Student: The target is the FKBP-type PPIase domain of trigger factor from Rickettsia peacockii: GDQVTIDAIGYIKEKAFEDGKLNDFKVIIGSNALIPGFEKQLIGSKTGSEVDVNVTFPENYHAKDLAGKDARFVVQIKAVHTAEPT

The starting binder is a nanobody: QVQLVESGGGLVQPGGSLRLSCAASGFSLLDVNVAYAGWFRQAPGQGLEAVAAISRSGSRTYYADSVKGRFTISRDNSKNTLYLQMNSLRAEDTAVYYCAAISGLYIDLLRAVLYWGQGTLVTVSS

Co-folded model of the target and the binder:
């Protein structure tokens, strides 16, 4: 899978939440380690672009105050490393 | 250099108490990417189990059902240090305990670990 380096700020009901902030965070596309739907919305992103990522936290998520809630992440794409750029 | 160094493990009788400490160096437990600091354990022949985690502000805690009411996680941000108070210990608590710096956005706590400690052995036996 491709690697994407991002900054992000997550919002629930238009209010930023602490667990949703990331800086220079590396995402491996296809790892399936992140909240469902997050990685897929980064596919095809280009360095320097801003992407809105909309996800729902799983009902069984370990943070009880986030479980089942819809979140919007404003994501800045800082770098993209692809396996096929030749 | 990033390090997490656990201390406080050892041999204790059932019903006893231990307090584990974890000192972080080379990074801050308040780093924006460290959403939680926590403890995992691995008993002989078992996989890793998340034991407890505490959020950066201290406002959120997680405890495994097997330890709830007996263990208390805490942090001292001025010392860049994480603690686990373990009371009413049982033989099944015997494990290597690992300190971990944990990110947000991962589907589960184990996959979210950014940095691991080396582990400290806790043995609960008569």
């Amino acid at each position: 899978g491709d690697q994407v380096t991002i900054d992000a700020i997550g919002y629930i009901k238009e209010k930023a939440f602490e667990d949703g902030k990331l800086n220079d965070f590396k995402v491996i596309i296809g790892s399936n380690a992140l909240i469902p739907g997050f990685e897929k919305q980064l596919i095809g992103s280009k360095t320097g672009s801003e992407v809105d990522v909309n996800v729902t936290f799983p009902e069984n998520y370990h943070a009880k105050d986030l479980a089942g809630k819809d979140a919007r992440f404003v994501v800045q794409i800082k770098a993209v490393h692809t396996a096929e750029p030749t | 250099q990033v390090q997490l160094v656990e201390s406080g493990g050892g041999l204790v009788q059932p019903g006893g108490s231990l307090r584990l400490s974890c000192a972080a160096s080379g990074f801050s437990l308040l780093d924006v990417n460290v959403a939680y600091a926590g403890w995992f354990r691995q008993a002989p022949g078992q996989g890793l189990e998340a034991v407890a985690a505490i959020s950066r502000s201290g406002s959120r805690t997680y405890y495994a059902d097997s330890v709830k009411g007996r263990f208390t996680i805490s942090r001292d941000n001025s010392k860049n240090t994480l603690y686990l108070q373990m009371n009413s210990l049982r033989a099944e608590d015997t494990a290597v305990y690992y300190c971990a710096a944990i990110s947000g956005l991962y589907i589960d706590l184990l996959r979210a670990v950014l940095y691991w400690g080396q582990g400290t052995l806790v043995t609960v036996s008569s």

Where do they meet?

Tutor: The structures and binding effects are all predictions and could be mistaken. Numbering runs sequentially along each chain, without an antibody scheme. In the binder's CDR3, Leu105, Tyr106 and Ile107 cover a hydrophobic patch that includes target Phe25, Leu34, Ile35 and Phe38. CDR1 lies against target Asp19, Lys21 and Asn23, while CDR2 arginines pair with the target's acidic Glu18, Asp19 and Asp65. Each design is compared with its parent, the best so far.

Student: Do N33S in CDR1 and I107T in CDR3 compromise binding relative to the start?

Tutor: Yes, predicted binding weakens. Binder Asn33 hydrogen-bonds to the backbone of target Asn23, which the shorter serine hardly reaches. Thr107 hydrogen-bonds to target Ala33 but gives up isoleucine's packing against Ala33 and Pro36. Either loss could matter.

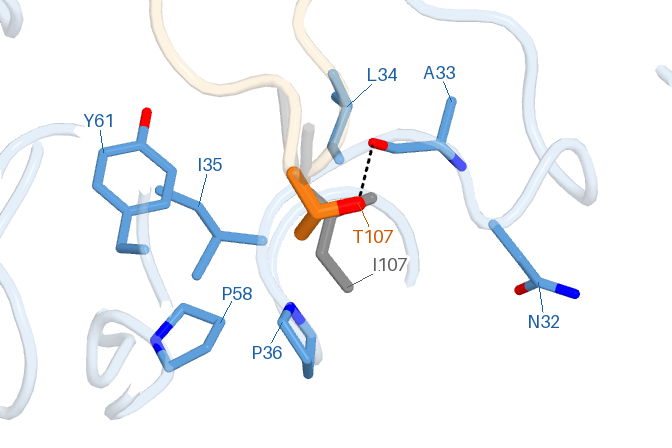
I107T, with the old side chain gray, the new one orange, and target residues, including Ala33 and Pro36, blue. These views use one predicted model apiece and draw its polar contacts as dashes; the text counts only contacts that most of the models share.

Student: True or false: with N33L and the CDR2 substitution S57R, the design binds less well than the parent.

Tutor: True, far less well in the prediction. Leucine cannot make Asn33's side-chain hydrogen bond, and arginine adds bulk where Ser57 only grazes target Glu18. No reliable complex emerges, so the new contacts are unknown.

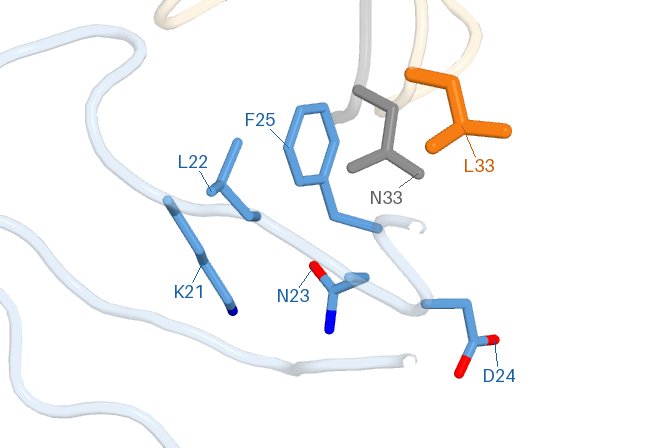
N33L beside target residues Lys21 through Phe25.

Student: Is N33P with R111N in CDR3 deleterious to binding?

Tutor: Yes, it is predicted to be deleterious. Proline removes the amide that bonds to target Asn23, and Arg111, which rests against target Ala33, becomes much shorter. The binder's placement is uncertain, so these are only possible causes.

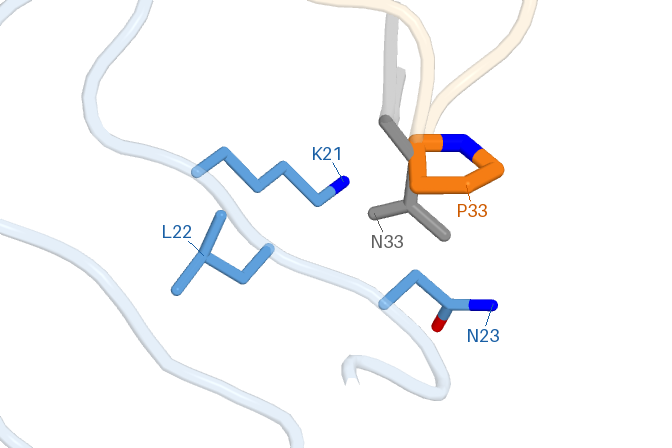
N33P near target Lys21, Leu22 and Asn23.

Student: Suppose N33H and I107A are introduced. What happens to binding?

Tutor: It is expected to weaken greatly. Histidine may not reproduce asparagine's hydrogen bond, and alanine offers little to replace isoleucine against target Pro36. Without a dependable structure, neither idea can be checked.

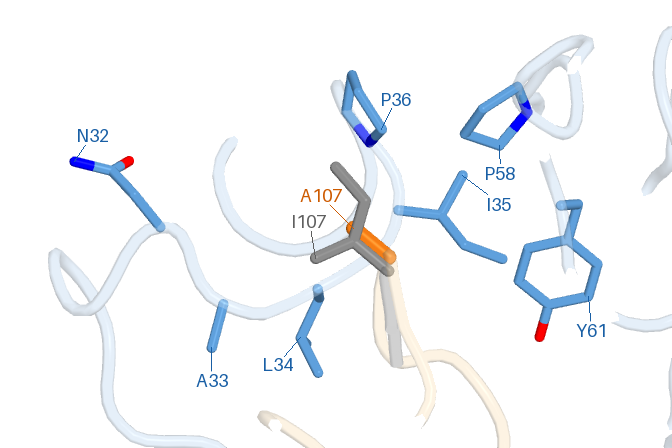
I107A with target Ala33, Leu34 and Pro36.

Student: Does I107P alone compromise recognition of the target?

Tutor: No, predicted recognition is about the same, and the start remains the parent. Proline has no backbone NH, and the hydrogen bond with target Ala33 disappears, as does packing on Ala33 and Pro36. Its ring lies against target Leu34 instead, which may compensate.

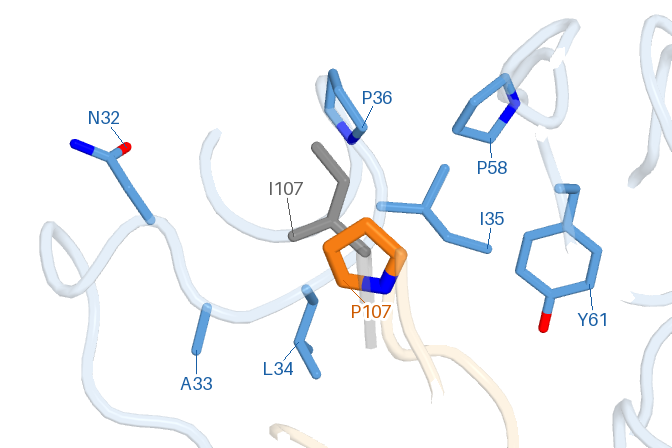
I107P beside target residues Asn32 through Pro36.

Student: Do N33D and the CDR3 substitution Y106W compromise binding relative to the parent?

Tutor: Yes, computed binding falls. Binder Tyr106 nestles among target Phe25, Ala33 and Leu34, where tryptophan may be too large. Aspartate, meanwhile, lacks asparagine's hydrogen-bond donor. The model settles on no trustworthy arrangement, and the effects cannot be separated.

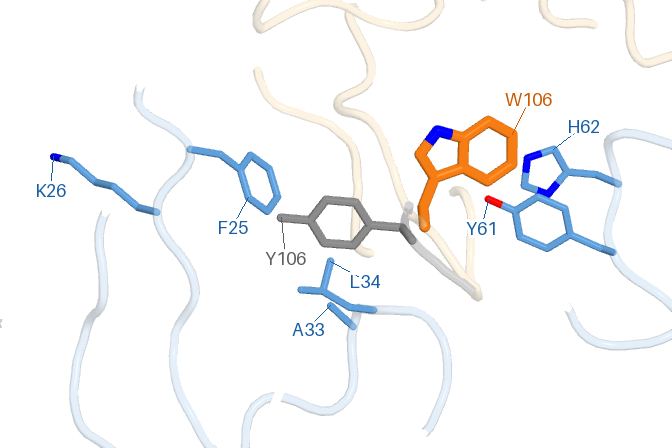
Y106W among target Phe25, Ala33, Leu34 and Tyr61.

Student: True or false: with R56K in CDR2, the nanobody no longer binds as well as the parent.

Tutor: False; it is predicted to bind better, and becomes the parent. Arg56 forms a salt bridge with target Glu18, whereas Lys56 pairs with Asp19. Binder Ser59 and Arg60 now hydrogen-bond to Glu18, although binder Tyr36 loses hold of Asp19. The smaller cation may let CDR2 fit this acidic loop better.

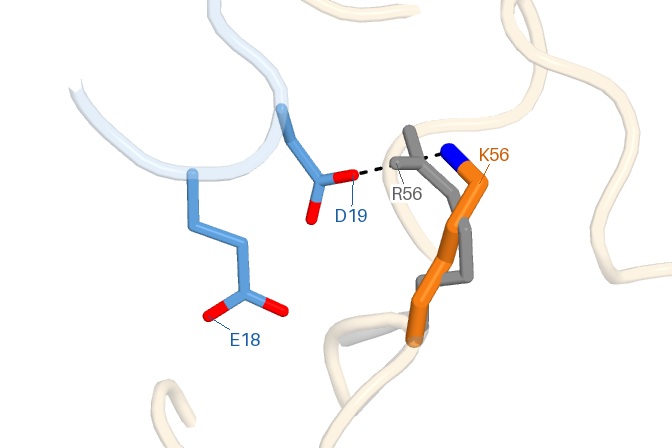
R56K beside target Glu18 and Asp19.

Student: Is V32Q with V34K, both in CDR1, deleterious?

Tutor: Yes, severely so for modelled binding. Gln32 keeps valine's contact with target Asn23 but loses Lys21. Val34 only brushes target Asp19, and Lys34 finds no lasting partner. The recently gained CDR2 hydrogen bonds and salt bridge also vanish, suggesting that the disturbance spreads between loops.

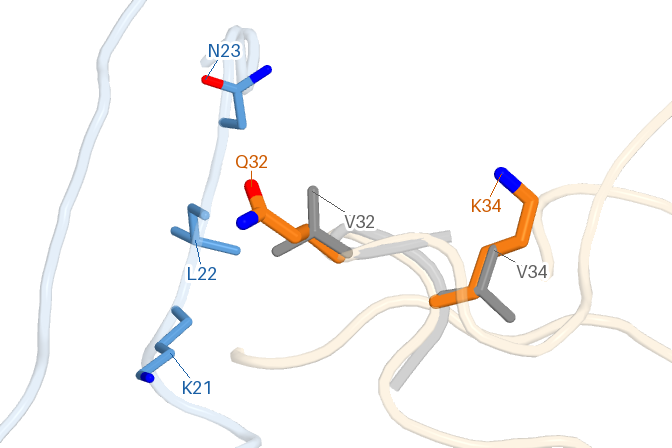
V32Q and V34K with target Lys21, Leu22 and Asn23.

Student: Suppose N33Y comes with S103I in CDR3. What happens?

Tutor: Predicted binding drops sharply. A large ring replaces the amide that bonds to target Asn23, and isoleucine enlarges a serine that scarcely meets target Phe25. The complex is too uncertain to show which is responsible.

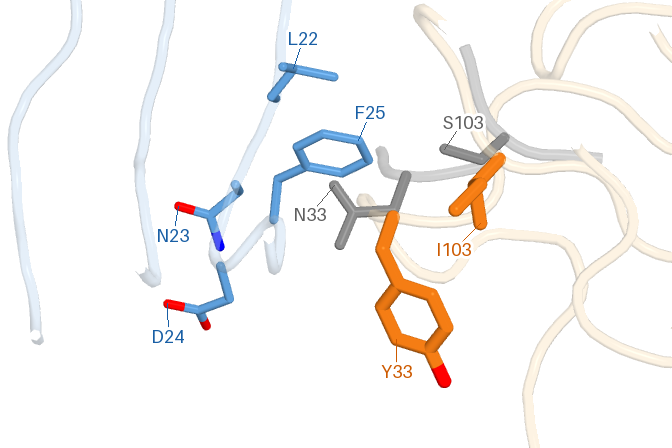
N33Y and S103I near target Asn23 and Phe25.

Student: Does Y36N in CDR1 compromise recognition?

Tutor: Yes, modelled recognition suffers. In this parent, Tyr36 leans on target His62, while asparagine only skims His62 and Asp19. Binder Arg60 also loses contact with target Leu66. The ring's reach seems useful here.

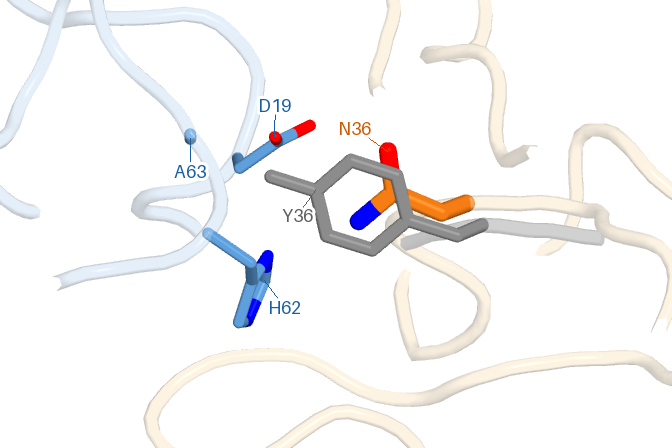
Y36N with target Asp19, His62 and Ala63.

Student: Do Y36I and the CDR3 substitution L105I compromise binding relative to the parent?

Tutor: Yes, the predicted loss is large. The ring against target His62 goes again. Binder Leu105 reaches target Phe38 and Phe73, and isoleucine, branching nearer the backbone, may fit them poorly. That remains a guess, since no convincing complex is found.

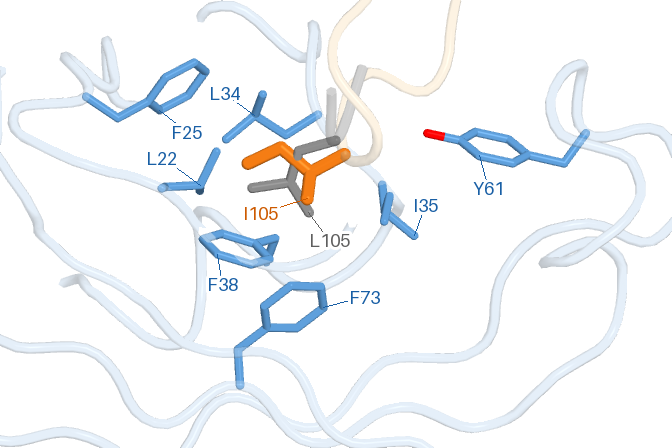
L105I among target Leu22, Ile35, Phe38 and Phe73.

Student: True or false: with I107Y, the design binds less well than the parent.

Tutor: True, according to the prediction. Tyrosine keeps the backbone hydrogen bond with target Ala33 but trades packing on Ala33 and Pro36 for Pro58. Since proline is tolerated here, a compact nonpolar side chain may suit this surface better than a long aromatic one.

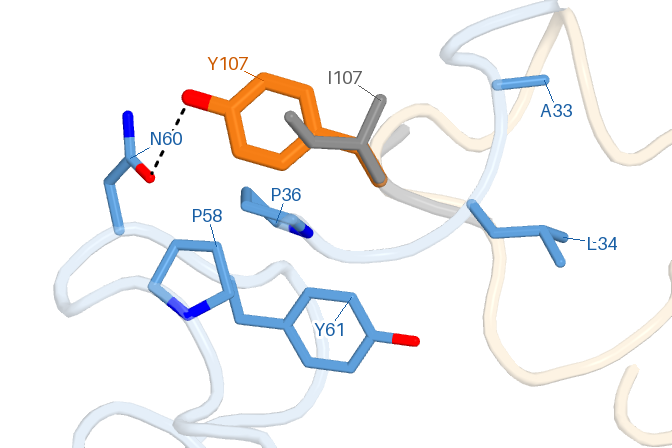
I107Y with target Ala33, Pro36 and Pro58.

Student: Is S55N in CDR2, together with R111D, deleterious?

Tutor: No, it is predicted to be advantageous, and both substitutions carry forward. Ser55 hydrogen-bonds to target Glu18, and the longer Asn55 reaches Asp19 as well. Asp111 gives up arginine's bond to the target Asn32 backbone and most of its contact with Ala33, while binder Tyr106 gains a backbone hydrogen bond to target His62. Neither substitution can take the credit alone.

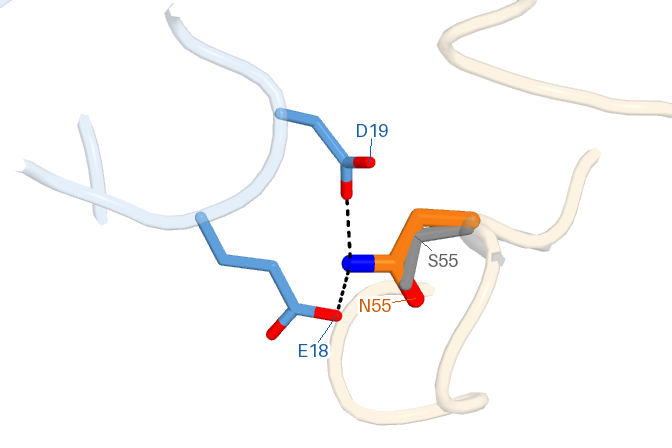
S55N beside target Glu18 and Asp19.

Student: Suppose Y106H is introduced. What happens to binding?

Tutor: It is expected to weaken. Histidine retains the packing against target Phe25, Ala33 and Leu34 and the backbone bonds to Tyr61 and His62, so the contacts don't explain the decline. Perhaps a smaller, more polar ring covers this patch less well.

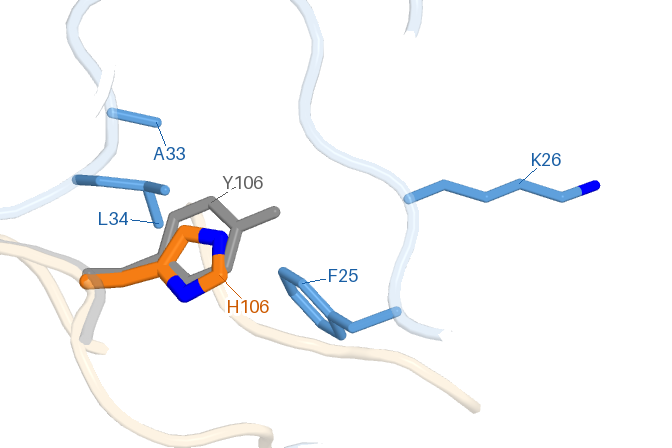
Y106H among target Phe25, Ala33 and Leu34.

Student: Do the reversions N55S and K56R compromise recognition?

Tutor: Yes, predicted recognition is badly compromised. Ser55 loses asparagine's hydrogen bonds to target Glu18 and Asp19. Arg56 loses lysine's salt bridge to Asp19 and hardly meets Glu18. Positive charge alone appears insufficient at binder position 56.

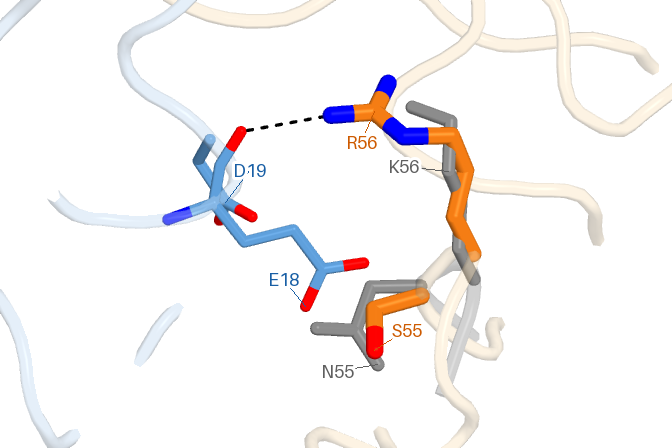
N55S and K56R near target Glu18 and Asp19.

Student: Does S57N compromise binding relative to the parent?

Tutor: Yes, computed binding is weaker. In this parent, Ser57 holds target Glu18 through both backbone and side chain, whereas asparagine makes no persistent contact. Binder Asn55 and Lys56 lose their bonds to the acidic loop too, so this turn may need a small residue.

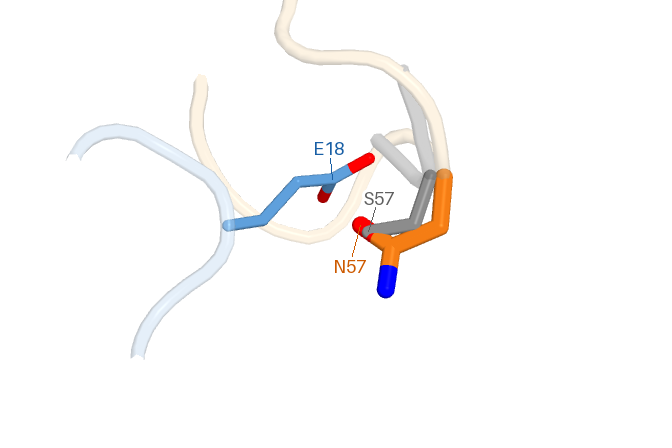
S57N beside target Glu18.

Student: True or false: with S103V, the nanobody no longer binds as well as the parent.

Tutor: False; predicted binding improves, and this becomes the parent. Valine packs against target Phe25, which serine barely reaches, plausibly burying more of that ring. CDR1 gains contacts with target Asp19, Leu22 and Asn23, though CDR2 loses some bonds, including Lys56's salt bridge. The earlier S103I is paired with N33Y, so it cannot tell us whether isoleucine is too large.

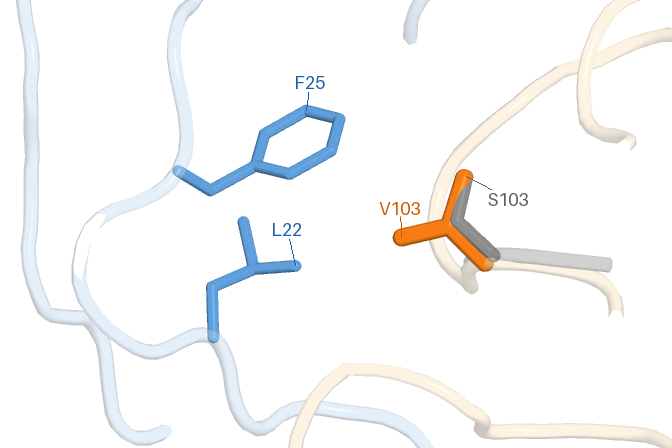
S103V with target Leu22 and Phe25.

Student: Is N55S with K56H deleterious?

Tutor: No, the prediction is favorable, and both are kept. Ser55 gives up asparagine's bond to target Asp19 but still bonds to Glu18 and now packs against it. His56, like lysine in this parent, only grazes Glu18. Binder Ser59 regains its bond to Glu18, and binder Ala35 and Arg60 gain packing on target Asp19 and Ala63, respectively. The benefit may come from the loops settling differently. N55S fares very differently with K56R in the earlier parent, so context seems to matter.

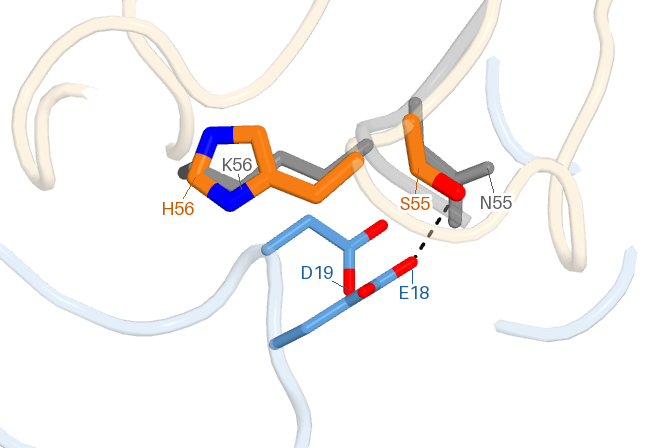
N55S and K56H beside target Glu18 and Asp19.

Student: Which design is best overall?

Tutor: That last one, with a confidently modelled interface and far better predicted binding than the start. Position 55 is serine again, leaving R56H, S103V and R111D as the net substitutions: QVQLVESGGGLVQPGGSLRLSCAASGFSLLDVNVAYAGWFRQAPGQGLEAVAAISHSGSRTYYADSVKGRFTISRDNSKNTLYLQMNSLRAEDTAVYYCAAIVGLYIDLLDAVLYWGQGTLVTVSS

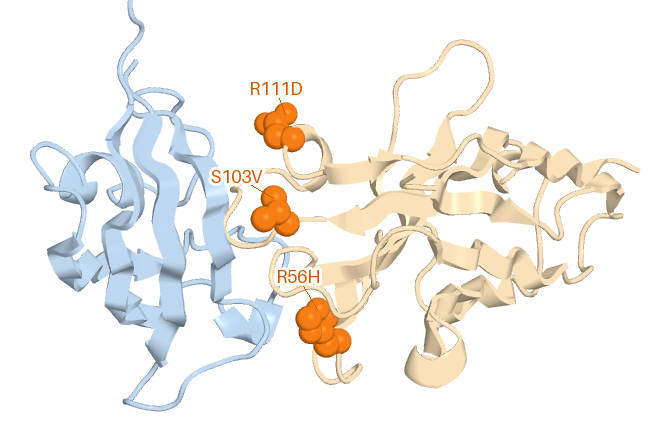
The final complex, with the target pale blue, the binder pale orange, and side chains that differ from the start as orange spheres.

Student: What does this target want from a binder?

Tutor: The predictions favor a hydrophobic CDR3 of the appropriate shape. Val103 and Tyr106 cover target Phe25, Leu105 reaches target Phe38, Phe57 and Phe73, and isoleucine or proline at 107 lies along the target's Ala33 to Pro36 stretch. Backbone hydrogen bonds accompany this packing.

At the target's Glu18 and Asp19, they favor small hydrogen-bonding residues in CDR2, here Ser55, Ser57 and Ser59, with binder Arg60 bridging target Asp19 and Asp65. Binder positions 56 and 111 need not be arginine. In CDR1, they favor keeping Val32 against the target's Lys21 to Asn23 strand, Tyr36 against target Asp19 and His62, and Asn33 bonded to the target backbone. Every design replacing Asn33 fares worse, though each carries a second substitution.

The predictions argue against asparagine at binder positions 36 or 57, histidine at 106 and tyrosine at 107. They also favor judging positions 55 and 56 together with their neighbors, since substitutions there rearrange contacts across the loop.